# Reading a minibinder's interface with FtsE

FtsE is a bacterial ATP-binding protein involved in cell division. The site considered here spans several helices and loops, mixing charged side chains with aromatic and aliphatic ones.

Target sequence: MIQAYNVSMYYKEDIQVLHDVSFQVQKGEFTFLVGESGAGKTTILRLLYRGLVPTNGELVVAGRNLSTLSKSEIPHFRRQIGVVFQDFKLLSNKTVQENIAISMKVTGIRRSEIRNNVNQLLHQMSLVHRRDAYPEEISGGEQQRVAIARAMANNPTILLADEPTGNLDPKLSLEIMRLFENFNFRGTTVLVATHDITLVRQLGRRVIRIQEGRSIEV

Starting minibinder, 67 residues: MWREEVERLKPYLKEPYLQYADFIEFALEYVEEQIKKTSSPEEKKEYEEIFEELLEQFYDMVKESQQ

Structure prediction before any mutation:
Amino acid sequence: MIQAYNVSMYYKEDIQVLHDVSFQVQKGEFTFLVGESGAGKTTILRLLYRGLVPTNGELVVAGRNLSTLSKSEIPHFRRQIGVVFQDFKLLSNKTVQENIAISMKVTGIRRSEIRNNVNQLLHQMSLVHRRDAYPEEISGGEQQRVAIARAMANNPTILLADEPTGNLDPKLSLEIMRLFENFNFRGTTVLVATHDITLVRQLGRRVIRIQEGRSIEV
Amino acid sequence: MWREEVERLKPYLKEPYLQYADFIEFALEYVEEQIKKTSSPEEKKEYEEIFEELLEQFYDMVKESQQ
């Protein structure tokens, strides 16, 4: 499902962030990408959804070699990938249901499907009672569930999460991870970037380590 | 226009904002294309509102990253 072959990345001419990174995530796997802040986790995730182009190496994601994607193919490719961010970054002047619906509108979901899809996600995330609330009126845990609903809006085959519990207490962090495990049980491939070793040990899932821009198979 | 300015300002964002800024840029590109294509005045107005809100959020993130 995800394959990286000797991927190197420079942000500026004199700063190399990734050094010949190679790893593989199988379809339907739940995998942690573990490393310290600044080790290259965010850069790896940005490469996987084609937010960046690698300086060297090859990436195969969701059955596509990313170097062969035409400009017209990229939006369809990105709909297969859901991304959960560390910061909730919800539109503060939009309700919970509007935040989820906008995600569908800006990625090309058919308008006739949006209402039903939003309702299904609200039920899945236990947010029906909050549908008309604004982000500042709900808890941090509820905001994160809205962000997850947004990431799952297009029914992606891959879910990427970048420090998705970095702003949450340990109990809530575990609850969020169990939501990811539920999506994974239903067939979604999940890759979670984190530095939280305690959480990683609790779940016992596969680990790929990234250290100073280099991958270390565990 | 907006693309050049977004690209110019993106490197100044705090690291946690970079991925969401990517999302905003992707959404702005899609919305701009729909504004040009649509013949529905209602759909066009809706996309124009989404476009402005996303661009405003991008600038707010830049402001929060100021130094």
């Amino acid at each position: 499902m995800i394959q990286a072959y000797n991927v190197s990345m420079y942000y500026k001419e004199d700063i190399q962030v990734l050094h010949d990174v190679s790893f593989q995530v199988q379809k339907g796997e739940f995998t942690f990408l573990v490393g310290e802040s600044g080790a290259g986790k965010t850069t790896i995730l940005r490469l996987l959804y084609r937010g960046l182009v690698p300086t060297n190496g090859e990436l195969v994601v969701a059955g596509r070699n990313l170097s062969t994607l035409s400009k017209s193919e990229i939006p369809h490719f990105r709909r297969q990938i859901g991304v959960v961010f560390q910061d909730f970054k919800l539109l503060s002047n939009k309700t919970v249901q509007e935040n989820i619906a906008i995600s569908m509108k800006v990625t090309g979901i058919r308008r006739s499907e949006i209402r039903n899809n939003v309702n299904q996600l609200l039920h899945q995330m236990s947010l029906v009672h909050r549908r008309d609330a604004y982000p500042e009126e709900i808890s941090g845990g509820e905001q994160q569930r809205v962000a997850i609903a947004r990431a799952m809006a297009n029914n992606p085959t891959i879910l990427l999460a970048d420090e998705p519990t970095g702003n949450l207490d340990p109990k809530l962090s575990l609850e969020i991870m169990r939501l990811f495990e539920n999506f994974n049980f239903r067939g979604t491939t999940v890759l979670v970037a984190t530095h939280d070793i305690t959480l990683v040990r609790q779940l016992g899932r596969r680990v790929i380590r990234i250290q100073e821009g280099r991958s270390i198979e565990v | 226009m907006w693309r050049e300015e977004v690209e110019r300002l993106k490197p100044y964002l705090k690291e946690p904002y970079l991925q969401y800024a990517d999302f905003i840029e992707f959404a702005l590109e899609y919305v701009e294309e729909q504004i040009k294509k649509t013949s529905s005045p209602e759909e066009k107005k809706e996309y124009e509102e989404i476009f402005e809100e996303l661009l405003e959020q991008f600038y707010d993130m830049v402001k929060e990253s100021q130094q």

All structures and binding effects described here are computed estimates that experiments would have to confirm. Each round changes the baseline, the best design so far, and changes carry forward only when the variant becomes the new baseline.

## The contact faces of helices 2 and 3

In round 1, the Q19S+Q57W+M61T mutant looks like a large step backward in predicted binding. In the baseline, binder Gln19 nestles against target Tyr49 and Phe85 and hydrogen-bonds to Asp162, while binder Gln57 and Met61 meet the target's Lys89–Leu91 loop. The variant cannot be placed reliably, so the damage cannot be traced.

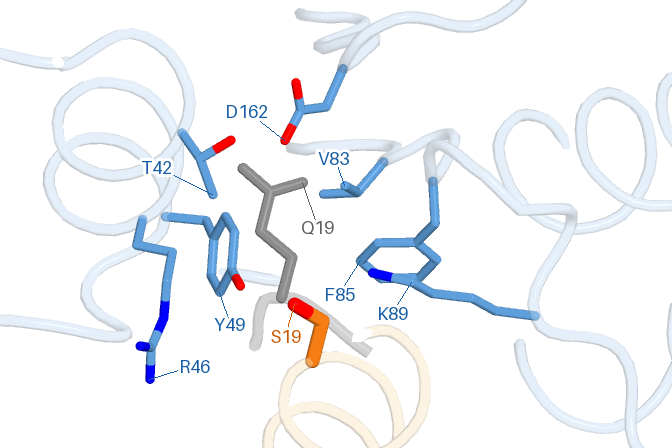
Q19S beside target Tyr49, Phe85 and Asp162, with the old side chain gray, the new one orange and target residues blue. The close-ups each come from a single predicted structure, whose polar contacts are dashed; the text follows the consensus of the predictions, so the two can differ.

In round 2, E46D+L54Q is a large predicted loss for binding. Binder Glu46 normally forms salt bridges with target Lys105 and Arg111, while binder Leu54 only grazes target Val106. No convincing complex emerges. A shorter acid may fall out of reach, or glutamine may disturb the binder's own packing.

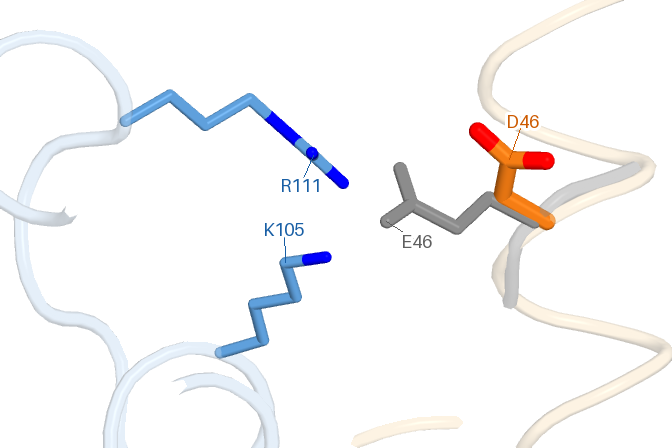
E46D laid onto the earlier design's pose, near target Lys105 and Arg111.

Swap in L18V+Q19P+D22E for round 3, and the design is predicted to bind more strongly, becoming the new baseline. Binder Val18 still touches target Arg46, and binder Pro19 keeps most of glutamine's packing but gives up target Asp162. The longer Glu22 preserves the salt bridge to target Arg46 and hydrogen bond to Tyr49. Proline may stiffen the start of helix 2, though no single change can take the credit.

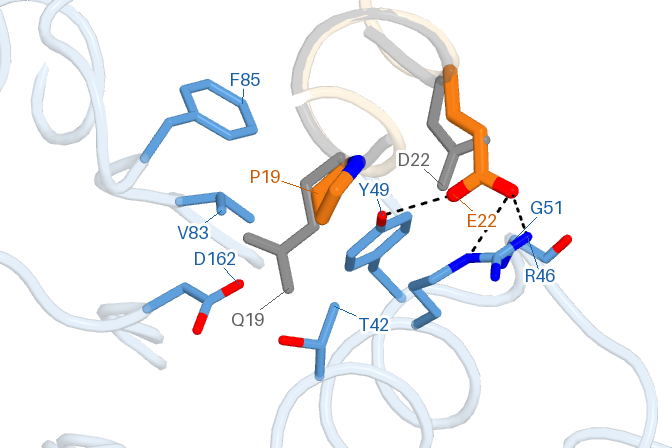
Q19P+D22E among target Thr42, Arg46, Tyr49 and Phe85.

Round 4 alters the binder by Y17E+Y47F, and its modelled grip stays about the same. Binder Glu17 trades packing on target Asp87 and Lys89 for a salt bridge to that lysine, which loses its contacts with binder Met61 and Glu64. Lacking a hydroxyl, binder Phe47 forfeits a hydrogen bond to target Lys105's backbone. Gains and losses plausibly cancel.

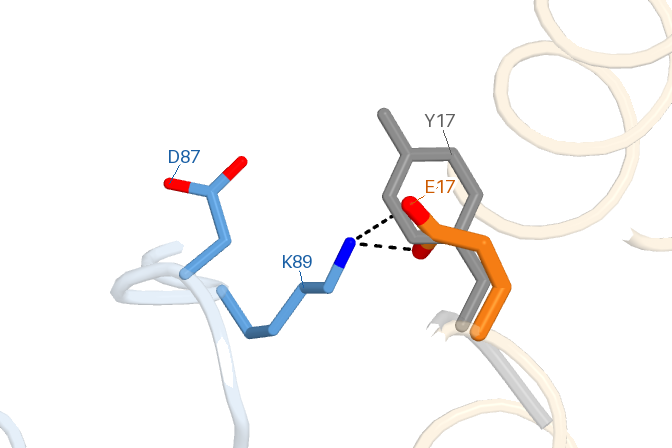
Y17E beside target Asp87 and Lys89.

## Along helix 2 and beside the target's Lys89 loop

In round 5, the V18E+F26D+I50D variant's affinity is estimated to be far below the baseline's, with no dependable binding geometry. The original side chains rest on target Arg46, Tyr49, Arg78 and Lys105. Acids might seem natural partners here, but arginine and lysine also offer hydrocarbon stems, and losing that packing probably costs more than charge repays.

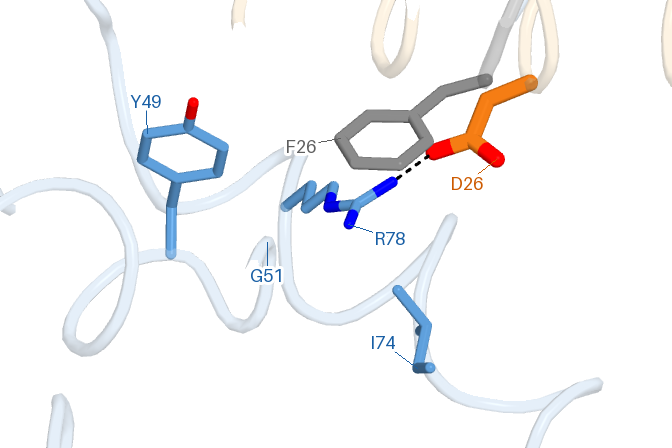
F26D near target Tyr49 and Arg78.

Round 6's Y20R+A27G+Y47L mutant looks like a step backward in the predictions. Binder Arg20 still reaches target Phe85 but loses tyrosine's hydrogen bond to the Lys89 backbone. Binder Gly27 and Leu47 let go of target Val106 and Lys105, respectively, and glycine may also destabilize the helix.

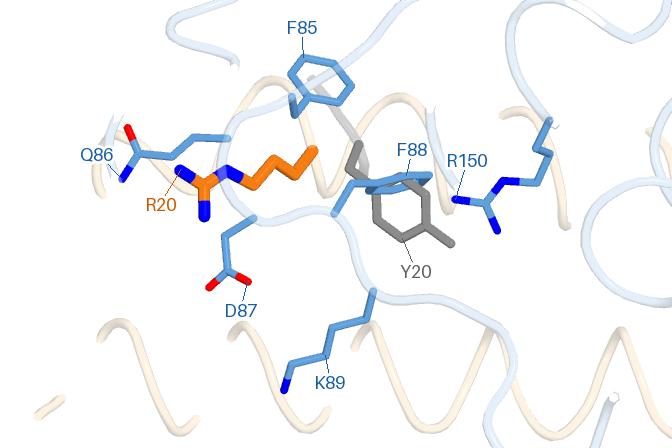
Y20R near target Phe85, Asp87 and Lys89.

In round 7, Y20F+F26N is computed to be a heavy loss for binding. Binder position 20 loses the hydroxyl that can bond to target Lys89's backbone, and position 26 loses the ring lying against target Tyr49 and Arg78. Either could matter, and the variant's placement is too uncertain to tell.

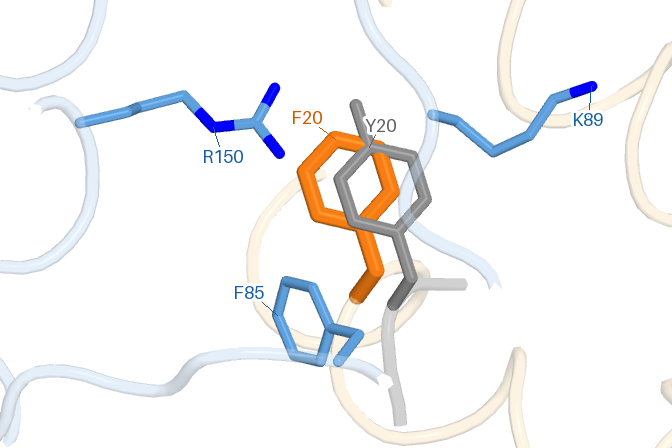
Y20F beside target Phe85, Lys89 and Arg150.

Put in Y17F+F23V+Q57H for round 8, and expected binding ends up much weaker, without a settled arrangement on FtsE. The baseline's Phe23 contacts target Tyr49, Val83 and Phe85, a hydrophobic patch that valine is probably too small to cover. Histidine may also miss the bonds from binder Gln57 to the target's Lys89 and Leu90 backbone.

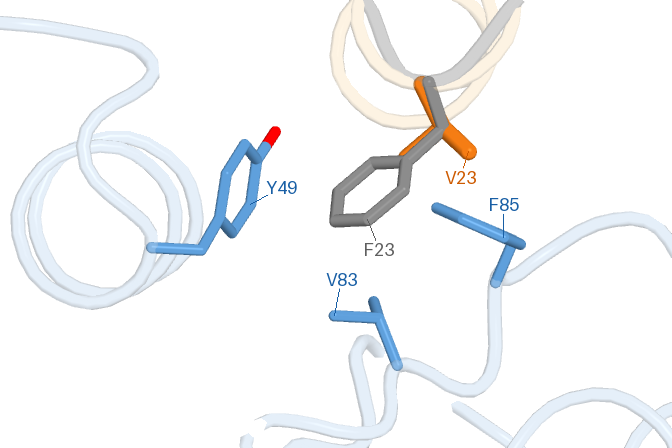
F23V laid onto the earlier design's pose, near target Tyr49, Val83 and Phe85.

Round 9 alters the binder by Y17E+Q57E, tightening its predicted grip and setting a new baseline. Binder Glu17 pairs with target Lys89 despite the like charge of nearby Asp87. Binder Glu57 stays against target Leu91 but loses its bonds to the loop's backbone, while binder Tyr30 gains one to target Pro75. Y17E brought no net gain alongside Y47F, and the contacts do not fully explain this pairing's advantage.

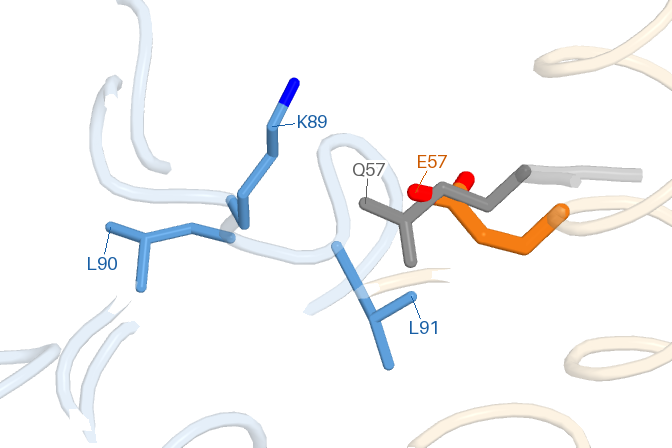
Q57E beside target Lys89, Leu90 and Leu91.

## Helix 2, from target Val106 to Arg46

In round 10, the A27Q+Y30N variant's estimated affinity is higher, and it becomes the baseline. Binder Gln27 packs against target Val106, which alanine only brushed. The smaller Asn30 keeps that same partner while releasing target Pro75, Arg79 and Thr107. Binder Glu29 gains a salt bridge to target Arg78, and binder Phe23 now meets target Arg150, suggesting that the helix settles differently.

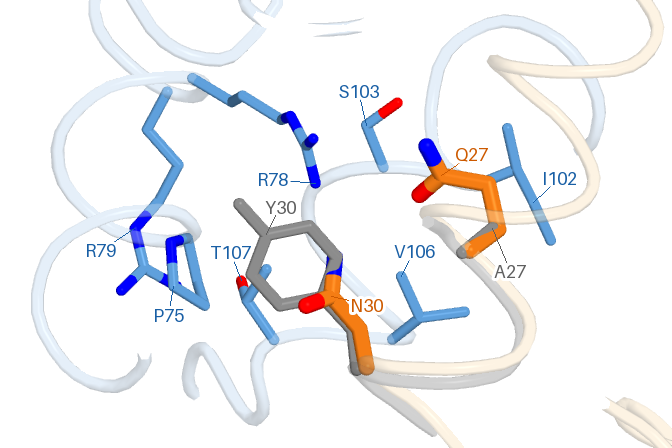
A27Q+Y30N near target Pro75, Arg79, Val106 and Thr107.

Round 11's P19R+Y20R mutant looks like a major setback for modelled binding. Binder position 19 loses target Tyr49, while position 20 loses target Phe85 and brings a positive charge close to Lys89. Poorer packing and repulsion probably outweigh the new polar contacts with target Arg79.

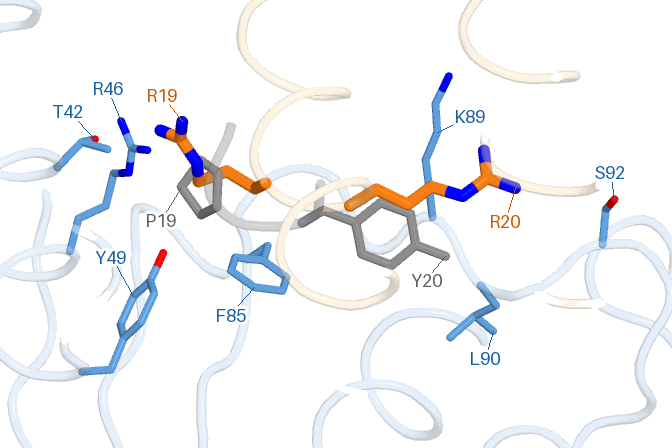
P19R+Y20R among target Thr42, Tyr49, Phe85 and Lys89.

In round 12, E17N+V18T+Q27A is predicted to be binding-neutral. Binder Asn17 holds target Lys89 through a hydrogen bond instead of a salt bridge. Binder Thr18 and Ala27 still touch target Arg46 and Val106, respectively, so keeping the same partners may be enough.

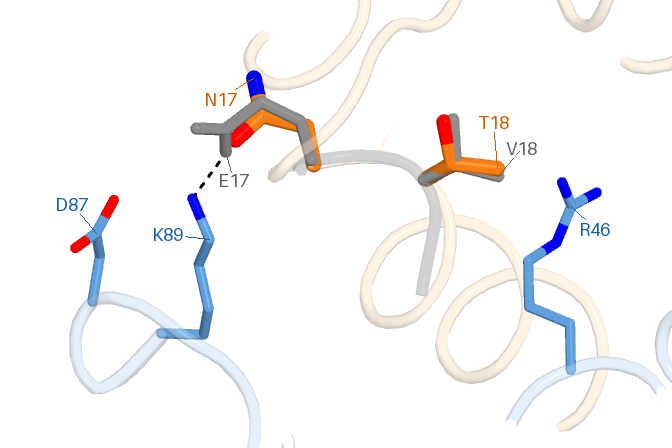
E17N+V18T near target Arg46, Asp87 and Lys89.

Swap in P16A+F26E+N30I for round 13, and computed binding becomes far weaker. Binder position 16 still only skims target Gln86, and binder Ile30 adds contact with target Thr107. Binder Glu26, however, loses target Tyr49 and touches Arg78 without forming a salt bridge. The missing ring is a likely cause, though not an isolated one.

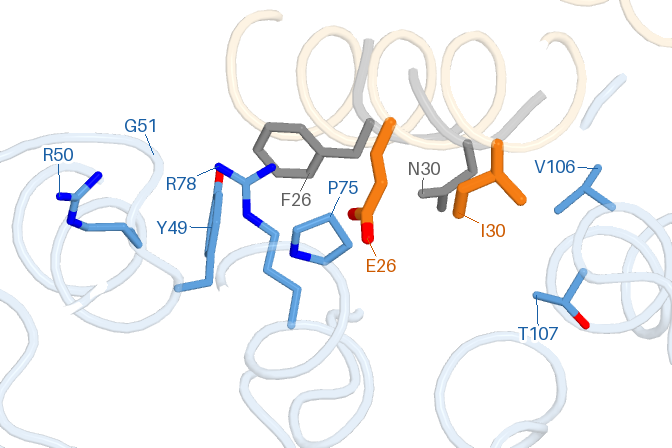
F26E+N30I near target Tyr49, Arg78, Val106 and Thr107.

Round 14 alters the binder by E22T+F26Y, and its predicted grip loosens sharply. Binder Tyr26 retains the ring's packing and adds hydrogen bonds to target Arg78 and the backbone of Arg50 and Gly51. Binder Thr22 cannot keep the salt bridge to target Arg46. Extra hydrogen bonds need not help, since each must repay the cost of displacing water.

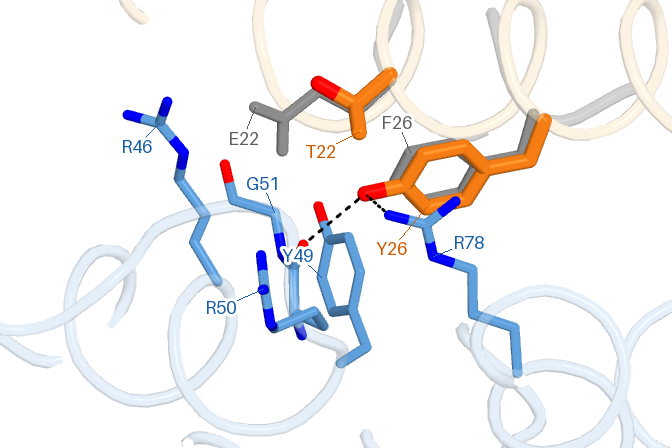
E22T+F26Y among target Arg46, Tyr49, Gly51 and Arg78.

In round 15, the E22D+Q27L variant's affinity is estimated to be close to the baseline's. Binder Asp22 keeps the bonds to target Arg46 and Tyr49, suggesting that charge matters more than length here. Binder Leu27 rests on target Ile102 instead of Val106, exchanging one hydrophobic neighbor for another.

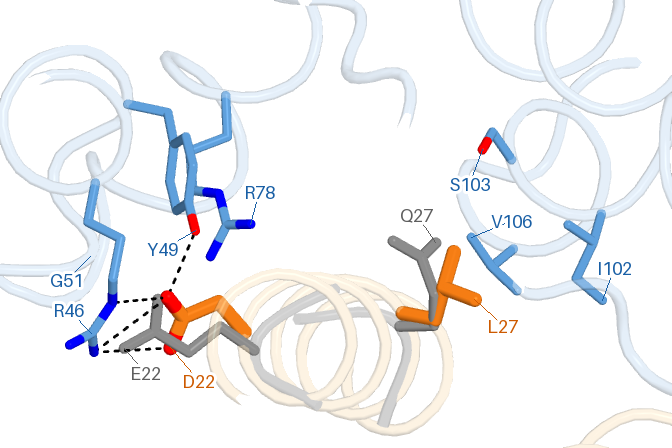
E22D+Q27L near target Arg46, Tyr49, Ile102 and Val106.

Round 16's P16I+E22Q mutant looks like a step down in predicted affinity. Binder Ile16 makes fuller contact with target Gln86, but neutral Gln22 offers target Arg46 only a hydrogen bond and no longer bonds to Tyr49. Because glutamine is about the size of glutamate, this again hints that the charge matters.

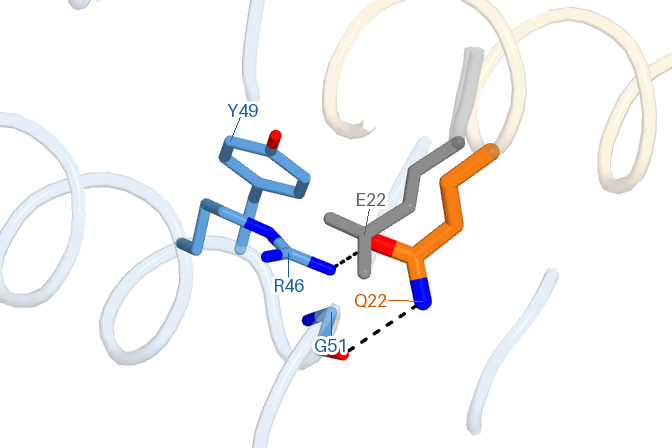
E22Q beside target Arg46, Tyr49 and Gly51.

In round 17, Y20M+E22T+V31W is a large computed loss, leaving no trustworthy model of the complex. The binder gives up both a ring against target Phe85 and its acid for target Arg46. Bulky tryptophan may also crowd target Val106, where binder Val31 sits in the baseline.

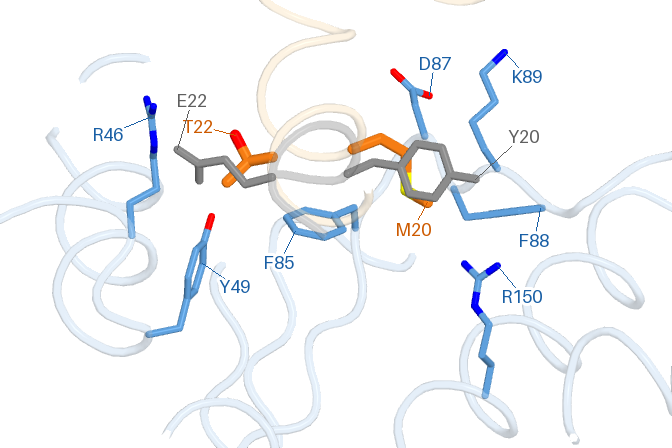
Y20M+E22T near target Arg46, Tyr49, Phe85 and Lys89.

## The acidic face of helix 3

Swap in E46D+E53M for round 18, and the design is expected to bind much like the baseline. Binder Asp46 loses the salt bridges to target Lys105 and Arg111, while binder Met53 replaces a salt bridge to target Lys94 with packing on Leu91 and Lys94. Either that packing compensates or the bridges contribute little. In hindsight, L54Q becomes the likelier culprit in round 2, although the baselines differ.

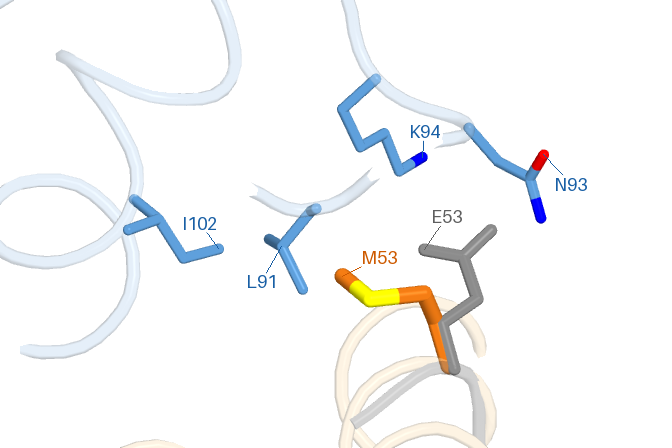
E53M beside target Leu91 and Lys94.

## The interface as a whole

The best design comes from round 10 and is predicted to bind far better than the start, with a confidently modelled interface. It carries Y17E+L18V+Q19P+D22E+A27Q+Y30N+Q57E.

Final sequence: MWREEVERLKPYLKEPEVPYAEFIEFQLENVEEQIKKTSSPEEKKEYEEIFEELLEEFYDMVKESQQ

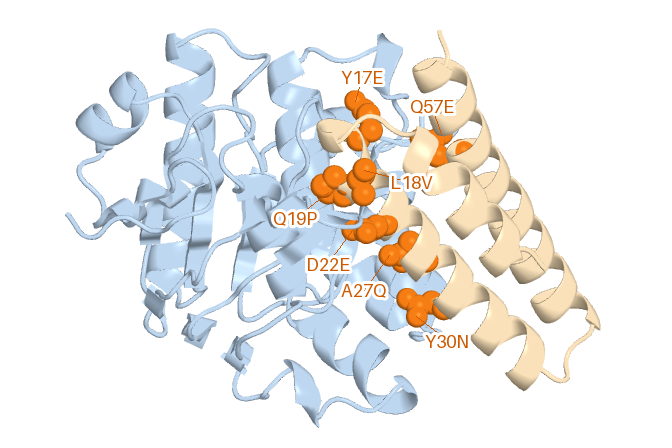
The final complex, with the target pale blue, the binder pale orange and side chains that differ from the start as orange spheres.

Because changes always come in groups, the preferences of individual positions are inferences. The predictions favor an interface carried by helix 2, with compact Pro19 and aromatic Tyr20 and Phe23 around target Phe85, and another ring at binder position 26 against target Tyr49 and Arg78. They also favor an acid of either length at binder position 22, facing target Arg46.

The surrounding positions appear more forgiving. Binder position 17 suits an acidic or neutral polar partner for target Lys89, and position 27 accepts alanine, glutamine or leucine near target Val106, which binder Asn30 and Val31 also cover. Helix 3 adds packing on target Leu91 and Lys105, along with salt bridges that seem partly replaceable.

The predictions argue against removing the rings at binder positions 20, 23 and 26, neutralizing position 22, or putting arginines at 19 and 20. They also discourage trading hydrophobic packing for an acid merely because a basic target residue lies nearby.